Q: The target is the bacterial spore germination immunoglobulin-like domain-containing protein from Micrococcales.

Target sequence: MTRRRLPRIAALSGPEAAYAQHVEVHSPVSAGPAALTWTLTLVAADGSPLAESRTTSPDFPVPLADIAQVHLDVVGLVQTGEWEPVATVDGGARFRAAVHATPPPD

Starting nanobody, numbered sequentially along the chain: QVQLVESGGGLVQAGGSLRLSCAASGITLIIRSMAWYRQDPGKQRALVARIFGSGRIIYDDSVKGRFTISRDNAKNTVHLQMNSLKPEDTAVYYCNAFIGDDIDDYWGQGTQVTVSS

Predicted complex (target, then binder):
């Protein structure tokens, strides 16, 4: 059985990204000295994943929403809902927020 | 190799103005966004203003109408014009950029802004 590969968020077209209903962010993991890797997933209305990106940041006290907003902007999405925790079976922390497509630029 | 260097901080009296600048060097990939953050002791860095690759700009509510973020794409430089400064604006200000296909974030070393009565 072959696991399906997801495109990176930045690789989606505007129409592809417009299917997203939520962005999910996983708790970061160490990426070496003083660095963290964050996993962000765009999720469709039926719960299926559309895209997944891994991004590296310094070990930091920066709000989660700031990282997510930049990823959303790249594909023409904005956050419209509050962050809420998502129940997990693996004990890792996940948060999700609703998103919506922005109008195309003039 | 990416380097963000802030300048323009200092001491100023309340009601005064400062202009912060941040130059990005060592850039071989697309800059997706640039921003200014502030940090108070013992707290997370907080967004002051961000300019996105789309041209969208956001400000923290406490600075709207007083601060203006702008970007010079030819020089990979972001500015923060800080007018009508208040003692509450006293903080270390950090330049931030998100760069490349993986949208990794980078930070400068910070510049102190001190607003006296």
């Amino acid at each position: 059985m072959t696991r399906r590969r997801l495109p990176r968020i930045a690789a989606l077209s505007g129409p592809e990204a417009a299917y997203a209903q939520h962005v999910e962010v996983h708790s970061p993991v160490s990426a070496g000295p003083a660095a963290l890797t964050w996993t962000l997933t765009l999720v469709a209305a039926d719960g299926s994943p559309l895209a997944e990106s891994r991004t590296t940041s310094p070990d930091f006290p920066v709000p989660l929403a700031d990282i997510a907003q930049v990823h959303l902007d790249v594909v023409g999405l904005v956050q419209t809902g509050e962050w809420e925790p998502v129940a997990t079976v693996d004990g890792g922390a996940r948060f999700r927020a609703a998103v919506h497509a922005t109008p195309p630029p003039d | 190799q990416v380097q963000l260097v802030e300048s323009g901080g200092g001491l100023v009296q309340a009601g005064g103005s400062l202009r912060l600048s941040c130059a990005a060097s060592g850039i071989t990939l697309i800059i997706r966004s640039m921003a200014w953050y502030r940090q108070d002791p013992g707290k997370q860095r907080a967004l002051v203003a961000r300019i996105f690759g789309s041209g969208r700009i956001i400000y923290d509510d406490s600075v709207k109408g007083r601060f203006t973020i702008s970007r010079d794409n030819a020089k990979n430089t972001v500015h923060l014009q800080m007018n009508s400064l208040k003692p509450e604006d006293t903080a270390v200000y950090y330049c931030n950029a998100f760069i490349g296909d993986d949208i990794d974030d980078y930070w400068g070393q910070g510049t102190q802004v001190t607003v006296s009565s």

A: Every structure and outcome here is computed, with effects judged by comparing predicted interfaces rather than by measurement.

Q: With the starting nanobody as the template, what happens when CDR3 takes aspartate 101 to glutamine and aspartate 104 to serine?

A: It is predicted to bind far worse. In the template, Asp101 forms a salt bridge with the target's Arg8, while Asp104 hydrogen-bonds to the target's Thr55 and the backbone of Thr56. Losing either acid could matter, but the variant has no reliable placement, so its contacts are unknown.

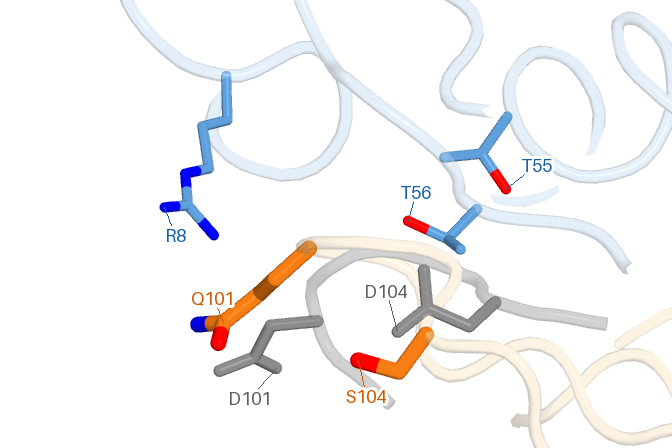
Aspartate 101 to glutamine and aspartate 104 to serine near target Arg8, Thr55 and Thr56, with old side chains gray, new ones orange and target residues blue. In every panel, a dashed line is a polar contact in that particular model; the text goes by what most predictions agree on, which may be fewer bonds.

Q: What about arginine 56 to lysine in CDR2, with phenylalanine 98 to tryptophan and aspartate 102 to serine in CDR3?

A: The modelled interface deteriorates sharply, and the pose becomes uncertain. The template's Arg56 only grazes the target's Asp73, but Phe98 rests against target Ile67 and Val70, and Asp102 has a salt bridge to target Arg8 and a backbone hydrogen bond to Thr55. The bulkier ring or the missing charge may be responsible.

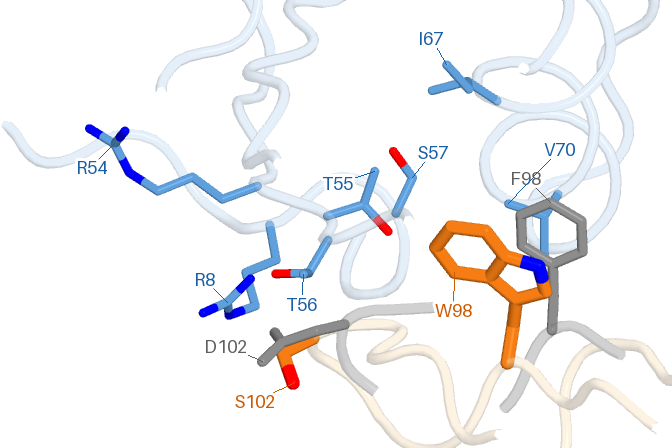
Phenylalanine 98 to tryptophan and aspartate 102 to serine near target Arg8, Thr55, Ile67 and Val70.

Q: And phenylalanine 52 to arginine in CDR2, plus aspartate 104 to valine?

A: Predicted binding is much worse, with no dependable pose. The template's Phe52 lies against Gln69, Val70 and Asp73 on a target helix. Valine's side chain cannot make Asp104's hydrogen bonds, though the two changes cannot be separated.

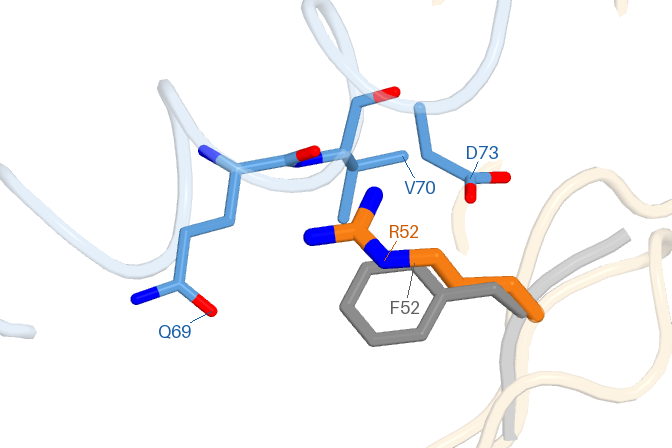
Phenylalanine 52 to arginine, overlaid on the template's pose, beside target Gln69, Val70 and Asp73.

Q: How do serine 54 to aspartate, aspartate 102 to asparagine and isoleucine 103 to threonine fare?

A: The modelled interface deteriorates greatly and cannot be placed with confidence. The template's Ser54, in CDR2, hydrogen-bonds to target Asp73, which might repel another acid. Asparagine removes the charge facing target Arg8, and threonine offers less nonpolar surface where Ile103 meets target Val70, His71 and Val74.

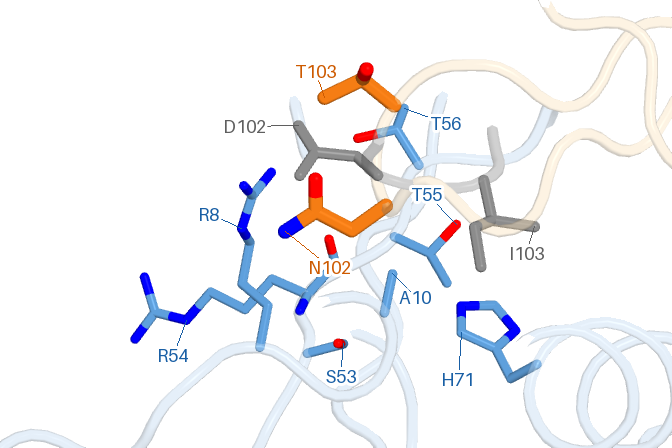
Aspartate 102 to asparagine and isoleucine 103 to threonine, overlaid on the template's pose, near target Arg8, Thr55 and His71.

Q: What follows from isoleucine 58 to valine in CDR2, with aspartate 101 to asparagine and aspartate 105 to glycine in CDR3?

A: This variant is predicted to bind far worse, without a trustworthy pose. The template's Ile58 just brushes target Gln69, and Asp105 sits against target Ser57. Neutralizing position 101 or loosening the loop with glycine seems likelier to matter than trimming Ile58.

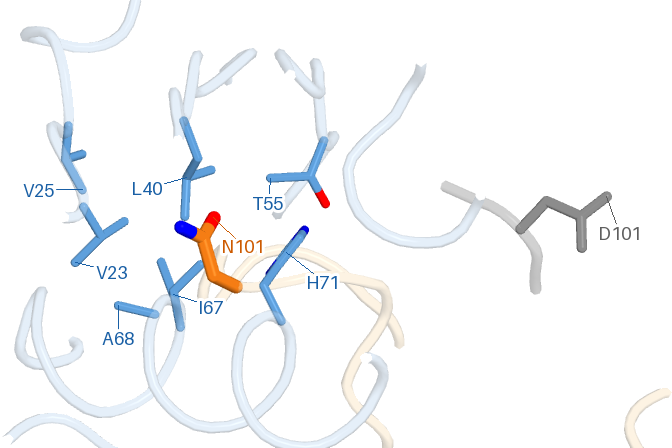
Aspartate 101 to asparagine, overlaid on the template's pose, with target Thr55, Ile67 and His71.

Q: Suppose the step is serine 54 to histidine, isoleucine 58 to tyrosine and aspartate 104 to lysine?

A: The modelled interface deteriorates badly, leaving the pose unresolved. Rings replace smaller side chains near target Asp73 and Gln69. Lysine reverses the charge at position 104 and cannot accept hydrogen bonds as aspartate does, which may unsettle the contact with target Thr55 and Thr56.

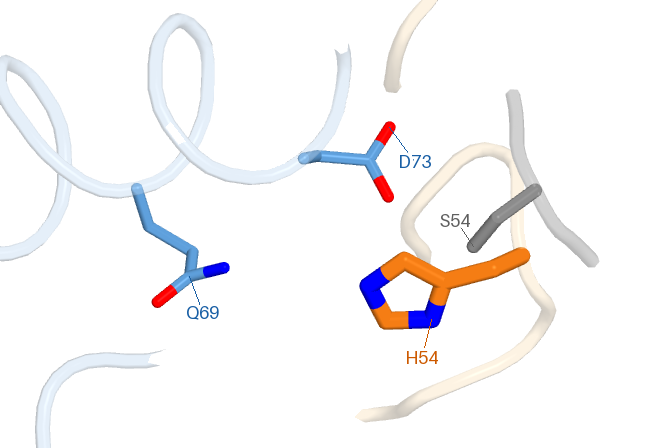
Serine 54 to histidine beside target Gln69 and Asp73.

Q: What of arginine 32 to methionine in CDR1, with serine 54 to proline and arginine 56 to aspartate?

A: Binding is predicted to be much worse, and no pose is convincing. The template's Arg32 leans on target Val74. Proline lacks both serine's hydroxyl and a backbone NH, so it probably disrupts bonding to target Asp73, while the new aspartate puts a like charge nearby.

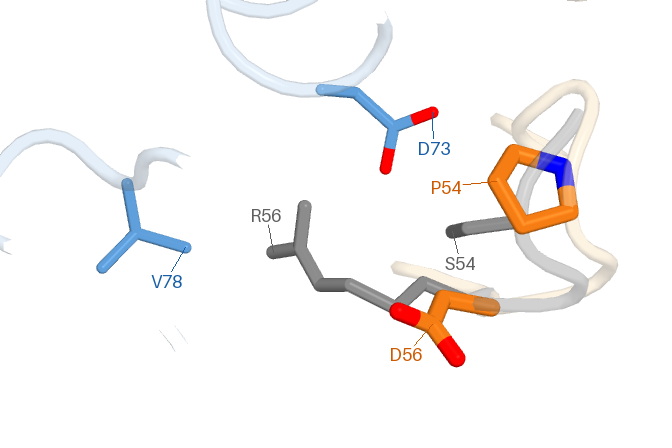
Serine 54 to proline and arginine 56 to aspartate, overlaid on the template's pose, near target Asp73 and Val78.

Q: And glycine 53 to serine in CDR2, together with aspartate 104 to asparagine?

A: The modelled interface deteriorates steeply, with the placement in doubt. The template's Gly53 hardly reaches target Asp73. Asparagine keeps Asp104's shape without its charge, hinting that the acid matters beside target Thr55 and Thr56, although the serine could also be at fault.

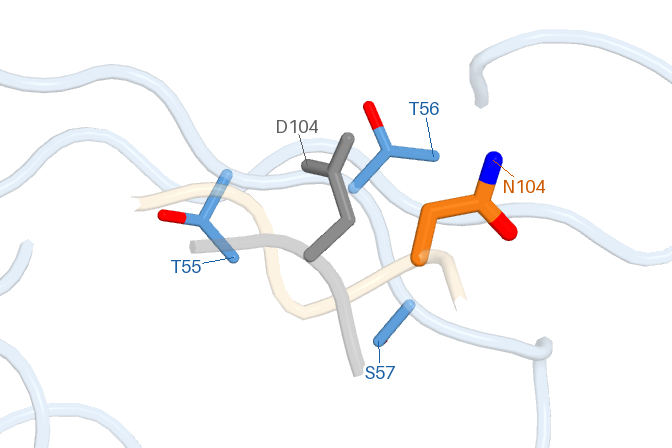
Aspartate 104 to asparagine beside target Thr55, Thr56 and Ser57.

Q: How about isoleucine 58 to phenylalanine, phenylalanine 98 to leucine and aspartate 104 to serine?

A: It is predicted to bind far worse and finds no reliable pose. A ring is added near target Gln69, and another is removed from target Ile67 and Val70. Each replacement of the binder's Asp104 has accompanied a large loss, which makes it a suspect without isolating it.

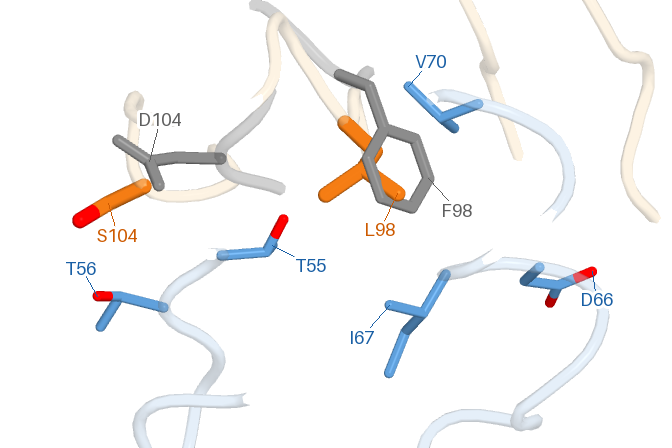
Phenylalanine 98 to leucine and aspartate 104 to serine near target Thr55, Thr56, Ile67 and Val70.

Q: What do arginine 32 to aspartate, phenylalanine 52 to tyrosine and isoleucine 103 to tyrosine do?

A: The modelled interface deteriorates markedly, and its geometry is uncertain. Aspartate is a poor chemical match for target Val74, and position 52 gains a hydroxyl near the same helix. Tyrosine may not fit where Ile103 nestles against target Val70, His71 and Val74.

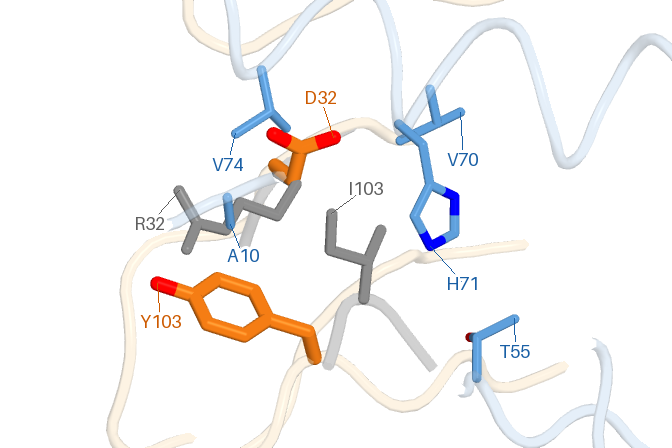
Arginine 32 to aspartate and isoleucine 103 to tyrosine, overlaid on the template's pose, near target Val70, His71 and Val74.

Q: Then glycine 53 to lysine, phenylalanine 98 to tryptophan and isoleucine 103 to histidine?

A: Predicted binding is far worse, again without a settled pose. Lysine adds a long side chain near target Asp73, while the other changes alter two nonpolar residues that share target Val70. That patch may poorly tolerate a larger ring or a polar one.

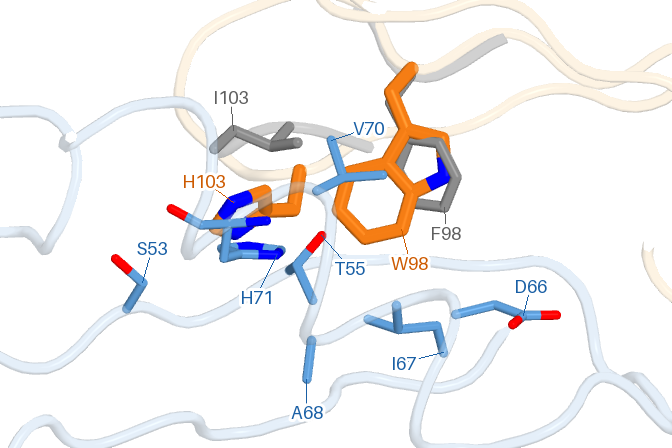
Phenylalanine 98 to tryptophan and isoleucine 103 to histidine, overlaid on the template's pose, near target Ile67, Val70 and His71.

Q: What comes of arginine 50 to lysine and arginine 56 to asparagine in CDR2, with aspartate 101 to tryptophan?

A: The modelled interface deteriorates severely, and no placement is credible. The template's Arg50 contacts target Val70, whereas Arg56 is peripheral. Tryptophan puts a large neutral ring in place of an acid facing target Arg8, a plausible but unproven cause.

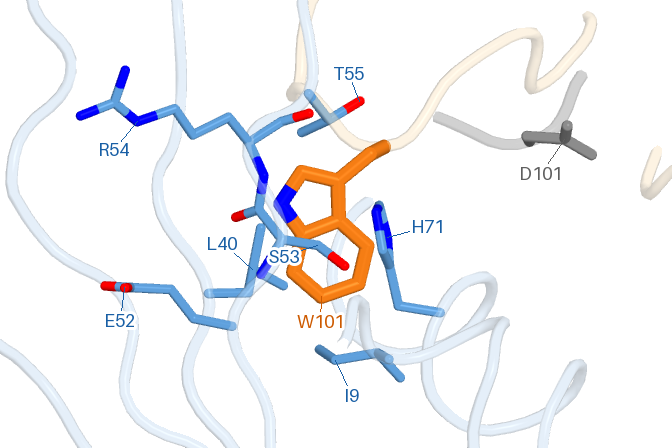
Aspartate 101 to tryptophan, overlaid on the template's pose, with target Ile9, Thr55 and His71.

Q: How do aspartate 101 to glutamate and aspartate 105 to leucine fare?

A: This design is predicted to bind better and becomes the template. Glu101 keeps the negative charge and touches target Arg8, though the salt bridge goes. Where Asp105 met only target Ser57, Leu105 also reaches Pro58 and Val62 and makes a backbone-to-backbone hydrogen bond with Thr56. The added nonpolar contact plausibly outweighs the lost bridge and the loss of Asp104's bond to target Thr55.

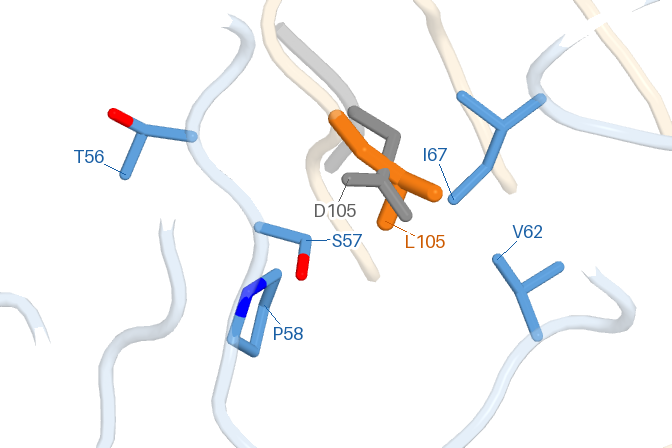
Aspartate 105 to leucine among target Thr56, Ser57, Pro58 and Val62.

Q: What about phenylalanine 52 to glycine, glycine 53 to alanine and serine 54 to arginine?

A: The modelled interface improves, and all three changes enter the template. Gly52 gives up the ring's contacts, barely reaching target Asp73, and Ile103 loses touch with target Val70. However, Ala53 now contacts target Val74 and forms a backbone hydrogen bond to Asp73. Arg54 replaces serine's side-chain bond to Asp73 with a backbone one and reaches target Gly76. Removing the ring may let CDR2 settle differently against the helix, with arginine suiting the nearby acid.

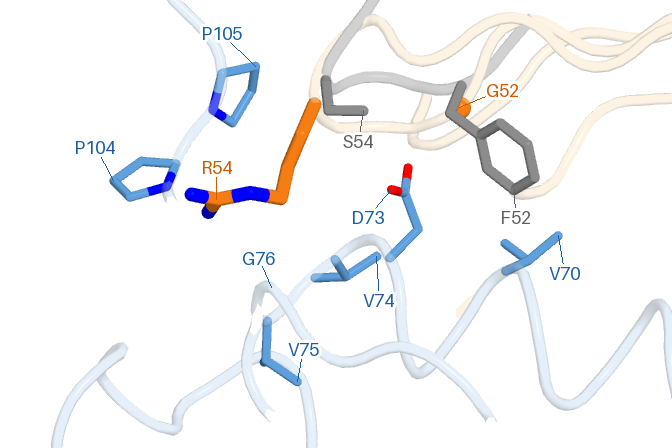
Phenylalanine 52 to glycine and serine 54 to arginine near target Val70, Asp73, Val74 and Gly76.

Q: And glycine 52 to phenylalanine, arginine 54 to serine and leucine 105 to aspartate?

A: It is predicted to bind worse, so the template stays. Phe52 regains target Gln69, Val70 and Asp73, Ser54 bonds to Asp73, and Ile103 recovers Val70. But Ala53 loses its hold on target Asp73 and Val74, and Asp105 misses target Pro58 and Val62. The backbone bond to target Thr56 survives, suggesting that leucine's contribution is nonpolar contact.

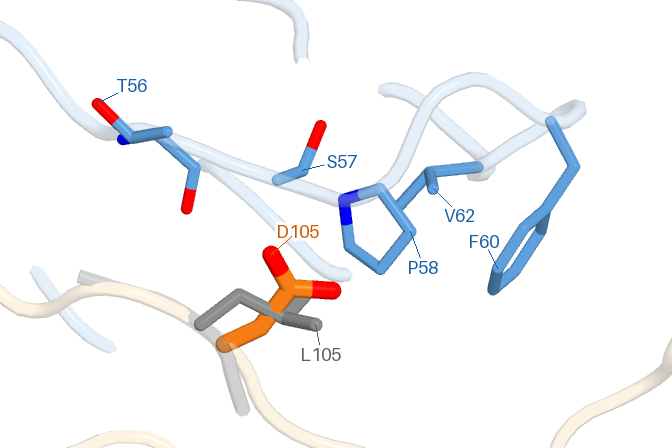
Leucine 105 to aspartate beside target Thr56, Ser57, Pro58 and Val62.

Q: What happens with glutamate 101 to aspartate, aspartate 102 to asparagine and leucine 105 to tyrosine?

A: The modelled interface deteriorates greatly, and the template is kept. Either acid at position 101 only skims target Arg8 and Ala10 here. Asn102 makes a hydrogen bond to Arg8 but loses the salt bridge and the backbone bond to target Thr55. Tyr105 abandons target Thr56, Ser57, Pro58 and Val62 to touch Ile67 and bond to its backbone, and Asp104 loses packing against Thr56. CDR3 appears to lose its grip on the target strand.

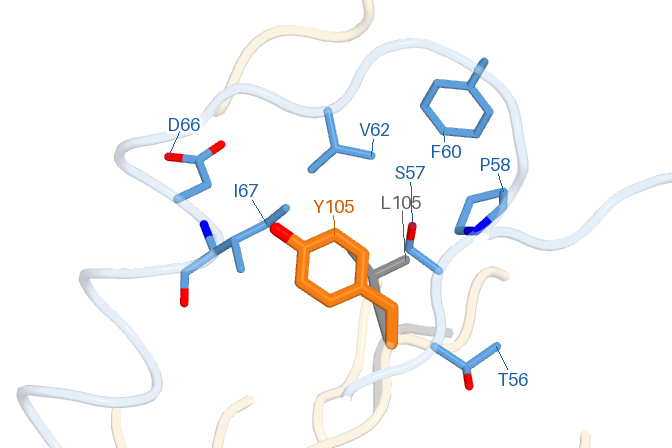
Leucine 105 to tyrosine near target Thr56, Pro58, Val62 and Ile67.

Q: How about serine 33 to alanine in CDR1, arginine 50 to threonine and phenylalanine 98 to arginine?

A: This design is predicted to bind better and becomes the template. Ala33 keeps serine's contact with target Val70, while Thr50 leaves it and only brushes Gln69. Arg98 retains contact with target Ile67 and Val70 and adds hydrogen bonds to the backbone of Asp66 and Ile67. Its long stem and polar tip seem to suit this helix, though its effect is not isolated.

Elsewhere, the binder's Arg54 shifts from target Gly76 to Val74, its Arg56 meets target Asp73, and its Asp102 touches the target's own Arg54. Ala53 loses its contacts with target Asp73 and Val74.

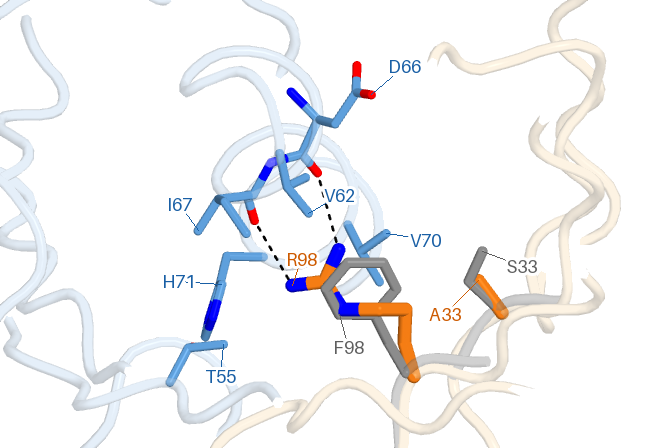
Phenylalanine 98 to arginine and serine 33 to alanine near target Asp66, Ile67 and Val70.

Q: Which design is best overall?

A: The latest template, which is predicted to bind far better than the start and has a confidently modelled interface. It carries Ala33, Thr50, Gly52, Ala53, Arg54, Arg98, Glu101 and Leu105.

Its sequence: QVQLVESGGGLVQAGGSLRLSCAASGITLIIRAMAWYRQDPGKQRALVATIGARGRIIYDDSVKGRFTISRDNAKNTVHLQMNSLKPEDTAVYYCNARIGEDIDLYWGQGTQVTVSS

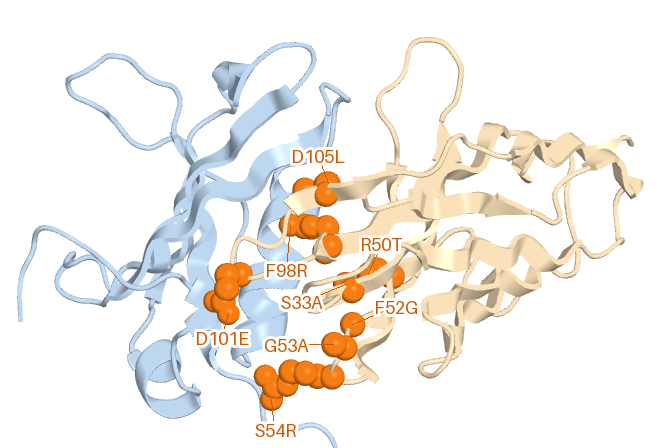
The whole final complex, with the target pale blue, the binder pale orange and side chains that differ from the start as orange spheres.

Q: What does this target want from a binder?

A: The predictions favor a CDR3 lying along the target's strand from Thr55 to Pro58. That means an acid at binder position 101, Asp102 paired with target Arg8, Asp104 bonding to the Thr56 backbone, and a nonpolar leucine at 105 against target Ser57, Val62 and Ile67.

Against the target's helical stretch from Asp66 to Val74, they favor aliphatic Ile103, small residues at binder positions 33, 52 and 53, and arginines at 54 and 98 that both pack and hydrogen-bond to the backbone. The binder's Arg32 and Arg56 add contact there, as does framework Tyr37, which bonds to target Asp66. Framework Gln44, Arg45 and Trp107 cover the target's Pro58 to Pro63 region.

The predictions argue against removing the binder's acids at 101, 102 and 104, putting tryptophan or leucine at 98, using polar or aromatic residues at 103, or placing tyrosine at 105. Every step combined changes, so these preferences are inferred from groups rather than established one residue at a time.